Substitutions in an antibody Fv modelled against a Cognatishimia thioredoxin family protein

The antibody covered a patch of loops and helical segments on a thioredoxin family protein from Cognatishimia. Its heavy chain lay over a stretch rich in glycine and serine, while its light chain met a proline-containing loop and a tryptophan beside a pair of cysteines. All structures and binding outcomes here came from computation, not experiment.

Target: MNRRDFMLLTAAVSTVPALGYASVDYTKGLIEKHLAAGDTVYVDFKTDWCSTCRAMARRLDVLREENPAYDKHIVFIDVDFDRWGGSSLTKKWNVPSRSTHIVLKGDQELGRVYAKSSARAIGGLLDIALEAATATS

Starting design: VH: QVQLVQSGAEVKKPGASVKVSCKASGYTFTEHDIHWVRQAPGQGLEWIGKIDPLDDGTHFNQKFEDRATLTVDRSTSTVYMELSSLRSEDTAVYYCAKSNGGAMDYWGQGTTVTVSS VL: DIQMTQSPSSLSASVGDRVTITCRTSGNIDYALAWYQQKPGKAPKLLIYNANKLADAVPSRFSGSGSGTDYTLTISSLQPEDFATYYCQHYNGWLFTFGGGTKVEIK

Computed backbone of the complex, before any changes:
Amino acid sequence: MNRRDFMLLTAAVSTVPALGYASVDYTKGLIEKHLAAGDTVYVDFKTDWCSTCRAMARRLDVLREENPAYDKHIVFIDVDFDRWGGSSLTKKWNVPSRSTHIVLKGDQELGRVYAKSSARAIGGLLDIALEAATATS
Amino acid sequence: QVQLVQSGAEVKKPGASVKVSCKASGYTFTEHDIHWVRQAPGQGLEWIGKIDPLDDGTHFNQKFEDRATLTVDRSTSTVYMELSSLRSEDTAVYYCAKSNGGAMDYWGQGTTVTVSS
Amino acid sequence: DIQMTQSPSSLSASVGDRVTITCRTSGNIDYALAWYQQKPGKAPKLLIYNANKLADAVPSRFSGSGSGTDYTLTISSLQPEDFATYYCQHYNGWLFTFGGGTKVEIK
């Protein structure tokens, strides 16, 4: 009896982990690994203190919730710009500022949005990524 | 505790080069950029450039891009700034600084470089 | 490139005065701005980062405000140890440009 009650409490605790969008924090080489694997990568260059960054991320989350195809076909990577803004990553892809979303596939950038959080801007970039990810390749 | 210790004062002739070291301790060296900033006598602060110690990524003020070189020795947690083709206008105190997100939260003690003919 | 205009270049004030120093940028820097204090013969000291966040061990009489292209450092009640030169610096884009500085002299 008490062991089952304890196990029910532990089962309730097990629902705490891992709720959220399928987005991975950047570490050195992570983007390159996904691109080499043939993935279409949506990259969000952001910081927690940036109000524009938060508005863009909120819009992105809403659009991903509305269309599950995005998460099925696109790899989402978050780049902490406080850590990586001066790195070879940002130099390679020419990302001078936070509040930047880019879509990458292979060795090419397919599009970007800087400092705009409208559904048209973010949704347009997502649709570019989805088209690339689902093209007959 | 975070500490940045710079090499000692230098006296150089015009046309020479100078290499200033900045040894970091008290934090994970590869997680934060090192900036270089100089201050001529009686003048304000002038940003020279920065380096990411993890991957050697650099960015420079255009004024210095042709003459300044930043390098890192990860085994000793040390950044080096080399400035070539020195002239009298390069007489200044040179600082290294650790950043977090672009704000320079810890500074070295400064290295006086004197360029005299 | 984003240009910085810091004003005034110098000011005189009495102990207890409220002091304000401004930085204006040529383009939006979205809070990517720091304020530094420098005393003669010393390295600069970070006071404010991300426009309005107080750095560790900095007295609460210092505050930062502003957004977009206009930013302000305020010292709410000037103390004798606040005699120094103050610099703003932005970190939006490839450059990390400092303002021209403001020398605060105590009357």

Heavy- and light-chain residues carry the prefixes H: and L: and are numbered sequentially along each chain; target residues have no prefix. Each step modified the working design, the best so far, and was compared with it.

The first step put glycine in place of L:Ala32, a CDR-L1 residue resting against Trp49. The variant was a better predicted binder and became the working design. Glycine only grazed Trp49 and Arg98, but H:Lys50 now met Gly86 and L:Trp94 gained a hydrogen bond to Thr90. Removing the methyl group may have let the Fv settle more snugly.

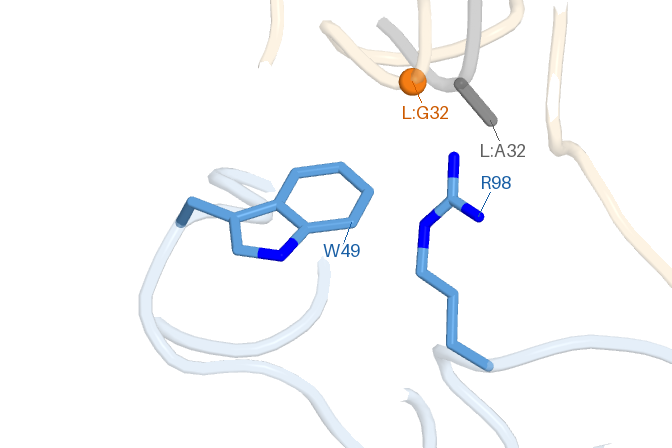
Glycine in place of L:Ala32 near Trp49 and Arg98, with the old side chain gray, the new one orange and target residues blue. Here and below, any dashes link polar atoms that lie close in one sampled model; the description keeps to bonds found in a majority of the models.

The second step put tyrosine in place of L:Trp94 in CDR-L3. The tryptophan had hydrogen-bonded to Thr90 and the Gly85 backbone and lain against Thr90, Lys91, Asn94, Val95 and Pro96. This was predicted to weaken binding greatly. Tyrosine kept only the packing and backbone hydrogen bond with Pro96, suggesting that its smaller ring could not fill the site.

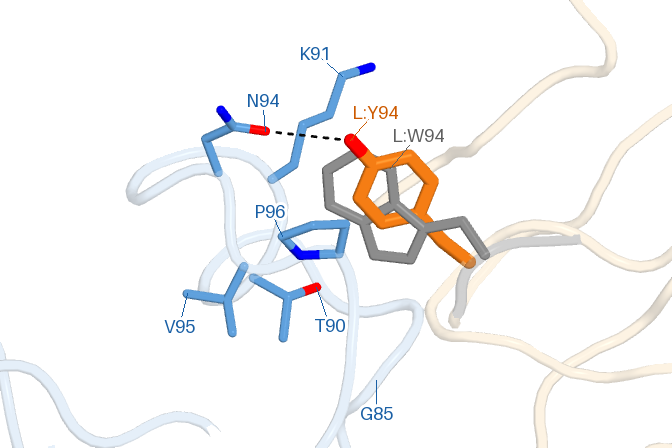
Tyrosine in place of L:Trp94, with Gly85, Thr90 and Pro96.

The third step paired that tyrosine with phenylalanine in place of H:Asp52, which had formed a salt bridge from CDR-H2 to Arg83. The pair underperformed in silico, though less severely than tyrosine alone. Phenylalanine lay against Arg83, Trp84 and Ser87, perhaps compensating in part, while tyrosine reached Asn94, Val95 and Pro96 but still missed Gly85 and Thr90.

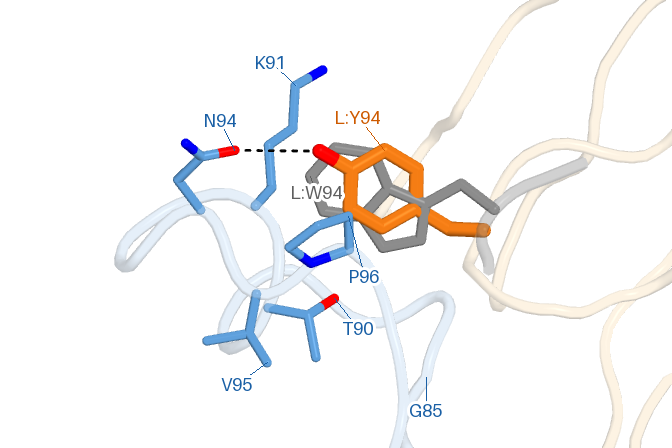
Tyrosine in place of L:Trp94, with Thr90, Asn94, Val95 and Pro96.

The fourth step introduced glutamate in place of H:Leu54, which had leaned on Lys28 and Trp84. It was predicted to be strongly deleterious, and no reliable pose emerged. Despite the nearby lysine, a carboxylate may have been poorly accommodated between Trp84 and the already acidic CDR-H2.

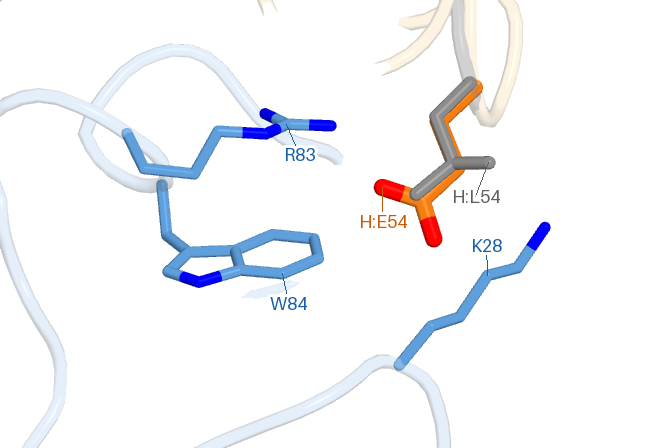
Glutamate in place of H:Leu54, overlaid on the earlier pose with Lys28 and Trp84.

The fifth step combined phenylalanine in place of H:Asp52, the partner of Arg83, with serine in place of H:Gly57, which had brushed Gly86 and Ser88. The variant outperformed in silico, and both substitutions entered the working design. Phenylalanine covered Trp84, Gly86 and Ser87, while serine touched Ser87 and hydrogen-bonded to the Ser88 backbone. Arg83 lost its salt bridge and a hydrogen bond to H:Thr30, but now lay against H:Glu31. The added packing and polar contact plausibly outweighed those losses, although neither substitution was tested alone.

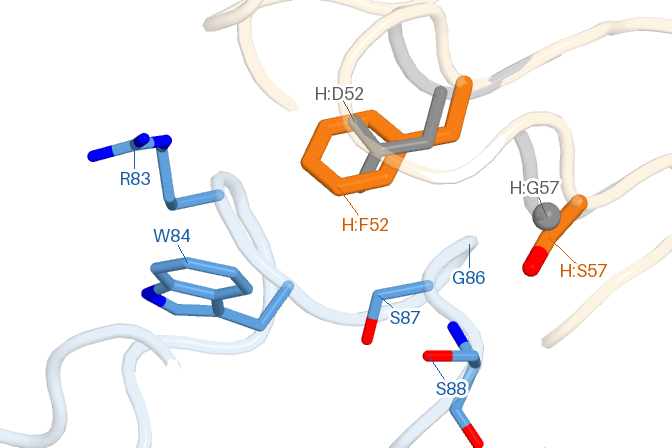
Phenylalanine in place of H:Asp52 and serine in place of H:Gly57, with Arg83, Trp84, Ser87 and Ser88.

The sixth step placed leucine at H:Asp33, which had scarcely reached Gly86, and arginine at H:His59, which had rested on Gly86 and Lys91. The result was a much poorer predicted binder with no dependable pose. Arginine could have been repelled by Lys91, but the leucine may equally have been responsible.

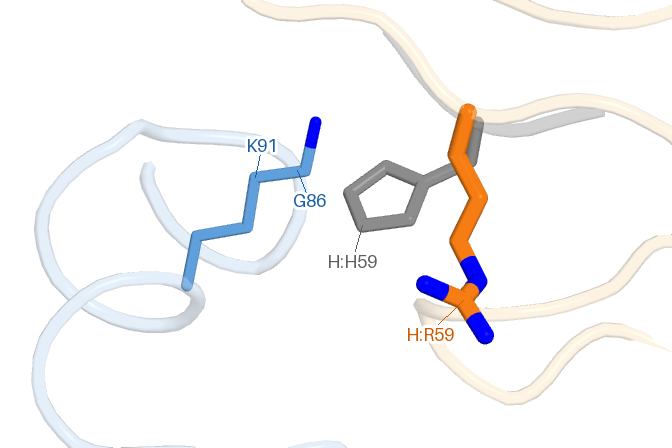
Arginine in place of H:His59, overlaid on the earlier pose with Gly86 and Lys91.

The seventh step tried threonine in place of H:Asp55, which had contacted Ser87 and hydrogen-bonded to both the side chain and backbone of Ser88. This was predicted to destabilize the complex severely, leaving its geometry uncertain. A branched, neutral side chain probably could not reproduce the carboxylate's hydrogen bonds.

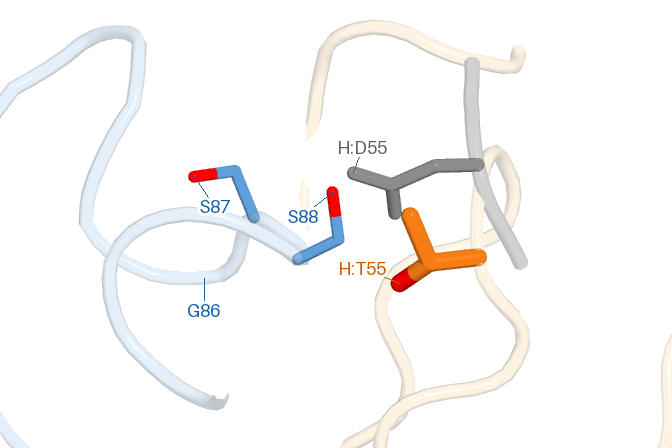
Threonine in place of H:Asp55, with Ser87 and Ser88.

The eighth step brought isoleucine in place of H:Phe52, which had covered Trp84, Gly86 and Ser87, and arginine in place of H:Gly102, a CDR-H3 residue just within reach of Asp82. Predicted binding weakened sharply, and no trustworthy pose was found. Loss of the flat ring or crowding by arginine could each have contributed.

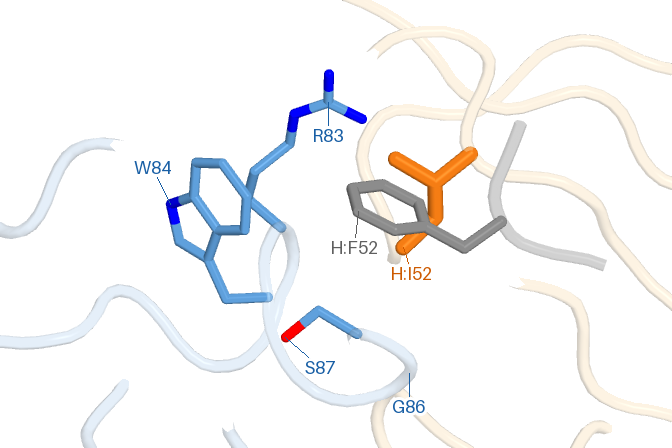
Isoleucine in place of H:Phe52, with Trp84, Gly86 and Ser87.

The ninth step returned to tyrosine in place of L:Trp94, the residue spanning Gly85 to Pro96, and added tryptophan in place of L:Phe96, which had made no consistent target contact. The combination underperformed badly in silico. Tyrosine hydrogen-bonded to Asn94 and the backbones of Thr90 and Val95, but missed Gly85 and Lys91. The new tryptophan found no lasting contact, so it apparently could not replace the lost indole.

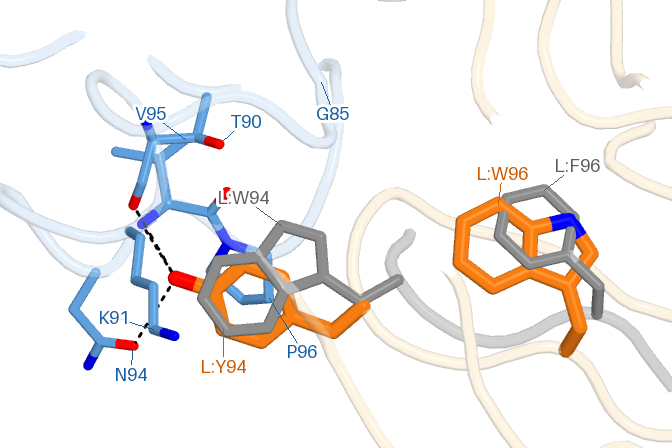
Tyrosine in place of L:Trp94 and tryptophan in place of L:Phe96, with Thr90, Asn94, Val95 and Pro96.

The tenth step used glutamate in place of H:Asp55, the partner of Ser88, and valine in place of the broadly packed L:Trp94. Together they were predicted to be highly deleterious. Glutamate kept the Ser88 hydrogen bonds and added a salt bridge to Lys28, whereas valine merely skimmed Gly85 and Gly86. The emptied tryptophan site was the likelier cause, though the effects were not separated.

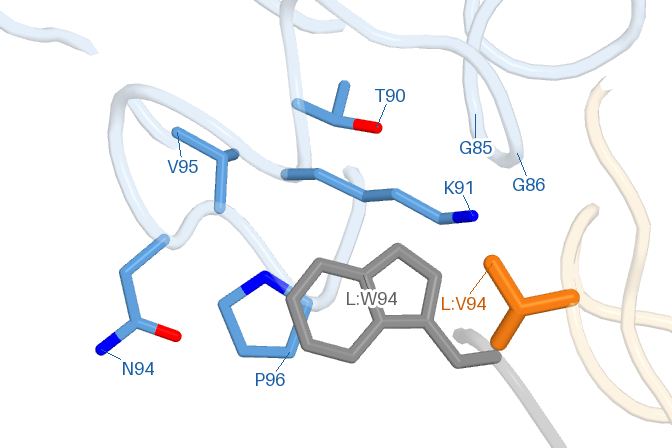
Valine in place of L:Trp94, with Gly85, Gly86, Thr90 and Pro96.

The eleventh step put tyrosine in place of H:Asp55, again the contact to Ser87 and Ser88, and isoleucine in place of H:Thr58, whose backbone had hydrogen-bonded to Lys91. This made a far poorer predicted binder that could not be placed reliably. Losing the carboxylate fitted the threonine result, but isoleucine's share remained unknown.

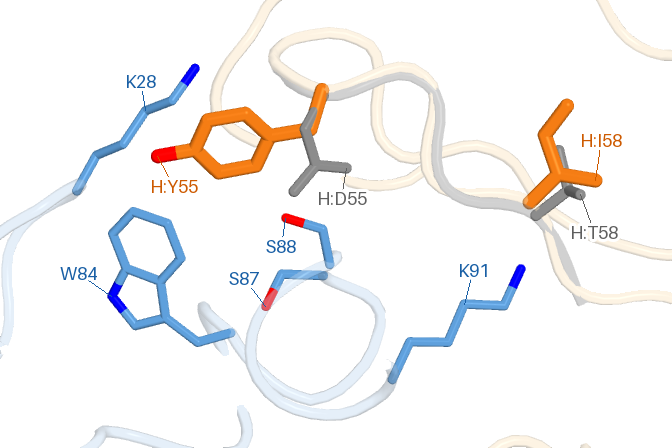
Tyrosine in place of H:Asp55 and isoleucine in place of H:Thr58, overlaid on the earlier pose with Ser88 and Lys91.

The twelfth step introduced arginine in place of H:Ser57, which had contacted Ser87 and Ser88, and asparagine in place of L:Asp30, which had touched Cys50 and hydrogen-bonded to Ser51 and Thr52. The pair was predicted to destabilize the complex greatly and gave no convincing pose. Arginine may have been too bulky, or asparagine a weaker hydrogen-bond acceptor than aspartate.

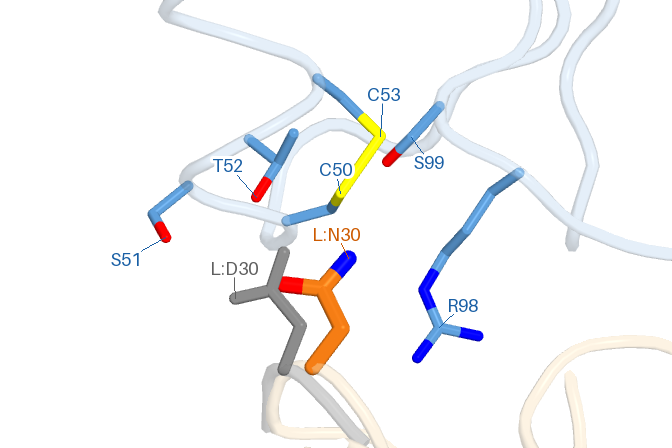
Asparagine in place of L:Asp30, overlaid on the earlier pose with Cys50, Ser51 and Thr52.

The thirteenth step tried glycine in place of H:Leu54, the neighbour of Lys28 and Trp84. It was predicted to be roughly neutral, and leucine stayed. Glycine hardly reached Lys28, and H:Ser57 switched its hydrogen bond from the backbone of Ser88 to that of Gly86. Leucine's packing thus seemed dispensable, implying that glutamate had suffered from what it added, probably its charge.

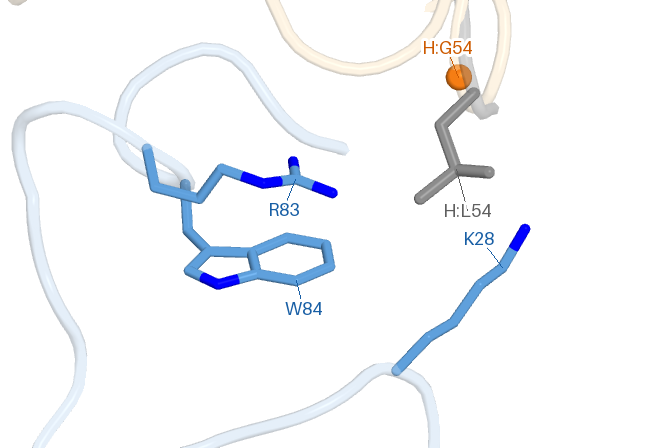
Glycine in place of H:Leu54, with Lys28 and Trp84.

The fourteenth step set tyrosine in place of L:Asn50, a CDR-L2 residue lying against Trp49. The substitution was predicted to weaken binding. Tyrosine lay against Trp49 too, so the contacts did not explain the decline.

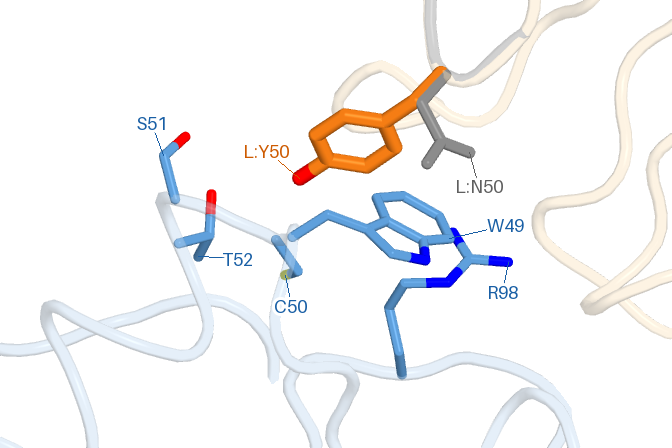
Tyrosine in place of L:Asn50 near Trp49, with the old binder overlaid on the new pose.

The fifteenth step put isoleucine in place of L:Gly32, which had only grazed Trp49 and Arg98. The variant was a much poorer predicted binder. Isoleucine pressed on Arg98, and the hydrogen bond between that arginine and the L:Ile29 backbone disappeared, as did some CDR-H2 contacts. Glycine, alanine and isoleucine therefore ranked from smallest to largest, suggesting that there was little room here.

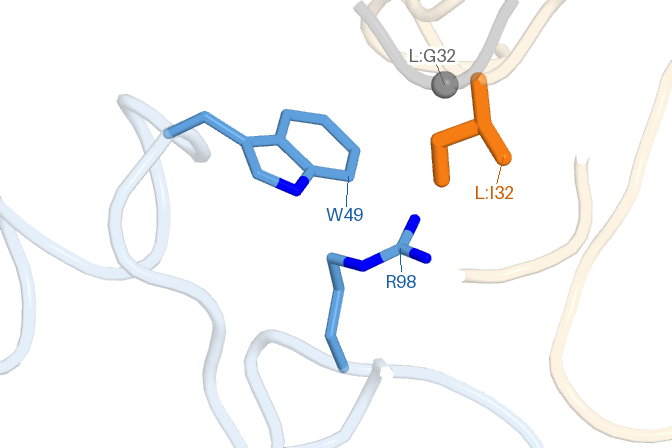
Isoleucine in place of L:Gly32, with Trp49 and Arg98.

The sixteenth step combined tryptophan in place of L:Asp30, the partner of Ser51 and Thr52, with phenylalanine in place of L:Asn50, beside Trp49. The variant underperformed greatly in silico and lacked a credible pose. Tryptophan could hardly have accepted the aspartate's hydrogen bonds, and phenylalanine may have shared tyrosine's drawback.

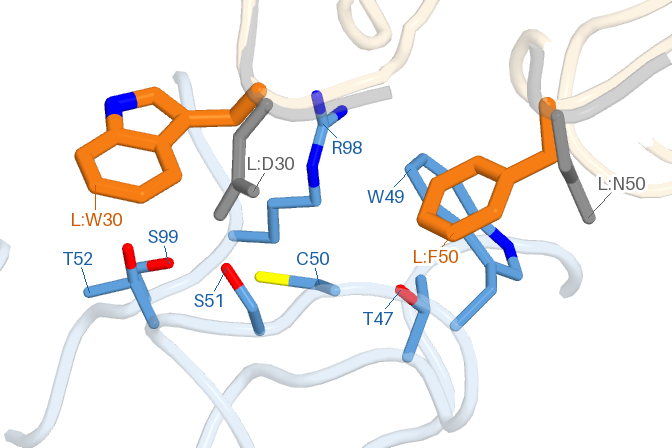
Tryptophan in place of L:Asp30 and phenylalanine in place of L:Asn50, overlaid on the earlier pose with Trp49, Ser51 and Thr52.

The seventeenth step put phenylalanine in place of H:Glu31, which had reached from CDR-H1 to Arg83. It was predicted to be strongly deleterious. The ring made no stable contact, the Fv shifted, H:Asp55 lost its packing against Ser87 and Ser88, and H:Lys50 lost its hydrogen bond to Gly86. An acidic residue near Arg83 may have helped to orient the heavy chain.

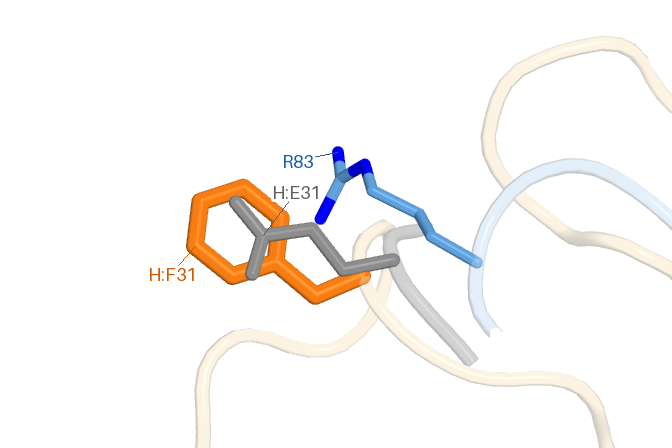
Phenylalanine in place of H:Glu31, with Arg83.

The best design was the one from the fifth step, carrying L:Gly32, H:Phe52 and H:Ser57. It was a far better predicted binder than the starting Fv, and its interface was modelled with confidence.

Final design: VH: QVQLVQSGAEVKKPGASVKVSCKASGYTFTEHDIHWVRQAPGQGLEWIGKIFPLDDSTHFNQKFEDRATLTVDRSTSTVYMELSSLRSEDTAVYYCAKSNGGAMDYWGQGTTVTVSS VL: DIQMTQSPSSLSASVGDRVTITCRTSGNIDYGLAWYQQKPGKAPKLLIYNANKLADAVPSRFSGSGSGTDYTLTISSLQPEDFATYYCQHYNGWLFTFGGGTKVEIK

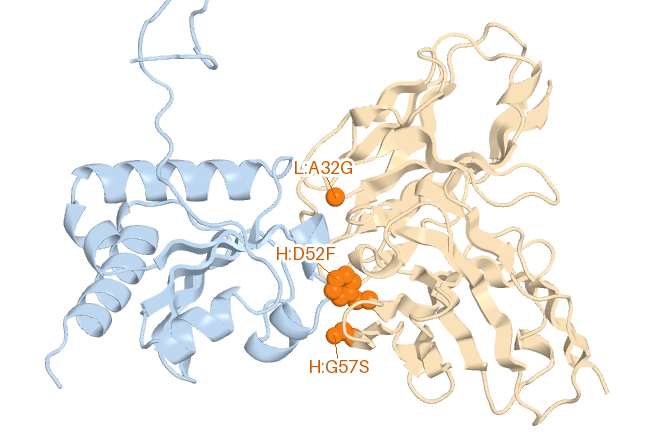
The final complex, with the target pale blue, the binder pale orange and side chains that differ from the start as orange spheres.

Overall, the predictions favored tryptophan at L:94 to span Gly85, Thr90 and the loop through Pro96, aspartate at H:55 to hydrogen-bond with Ser88, and glutamate at H:31 beside Arg83. They also favored glycine at L:32 near Trp49 and Arg98 and, as a pair, phenylalanine at H:52 and serine at H:57 along Trp84 to Ser88. Aspartate at L:30, facing Ser51 and Thr52, appeared worth keeping, although it was never changed alone, while H:54 accepted either leucine or glycine. The predictions argued against a smaller residue at L:94, loss of the carboxylate at H:55, bulk at L:32, glutamate at H:54 and aromatic rings at H:31 or L:50.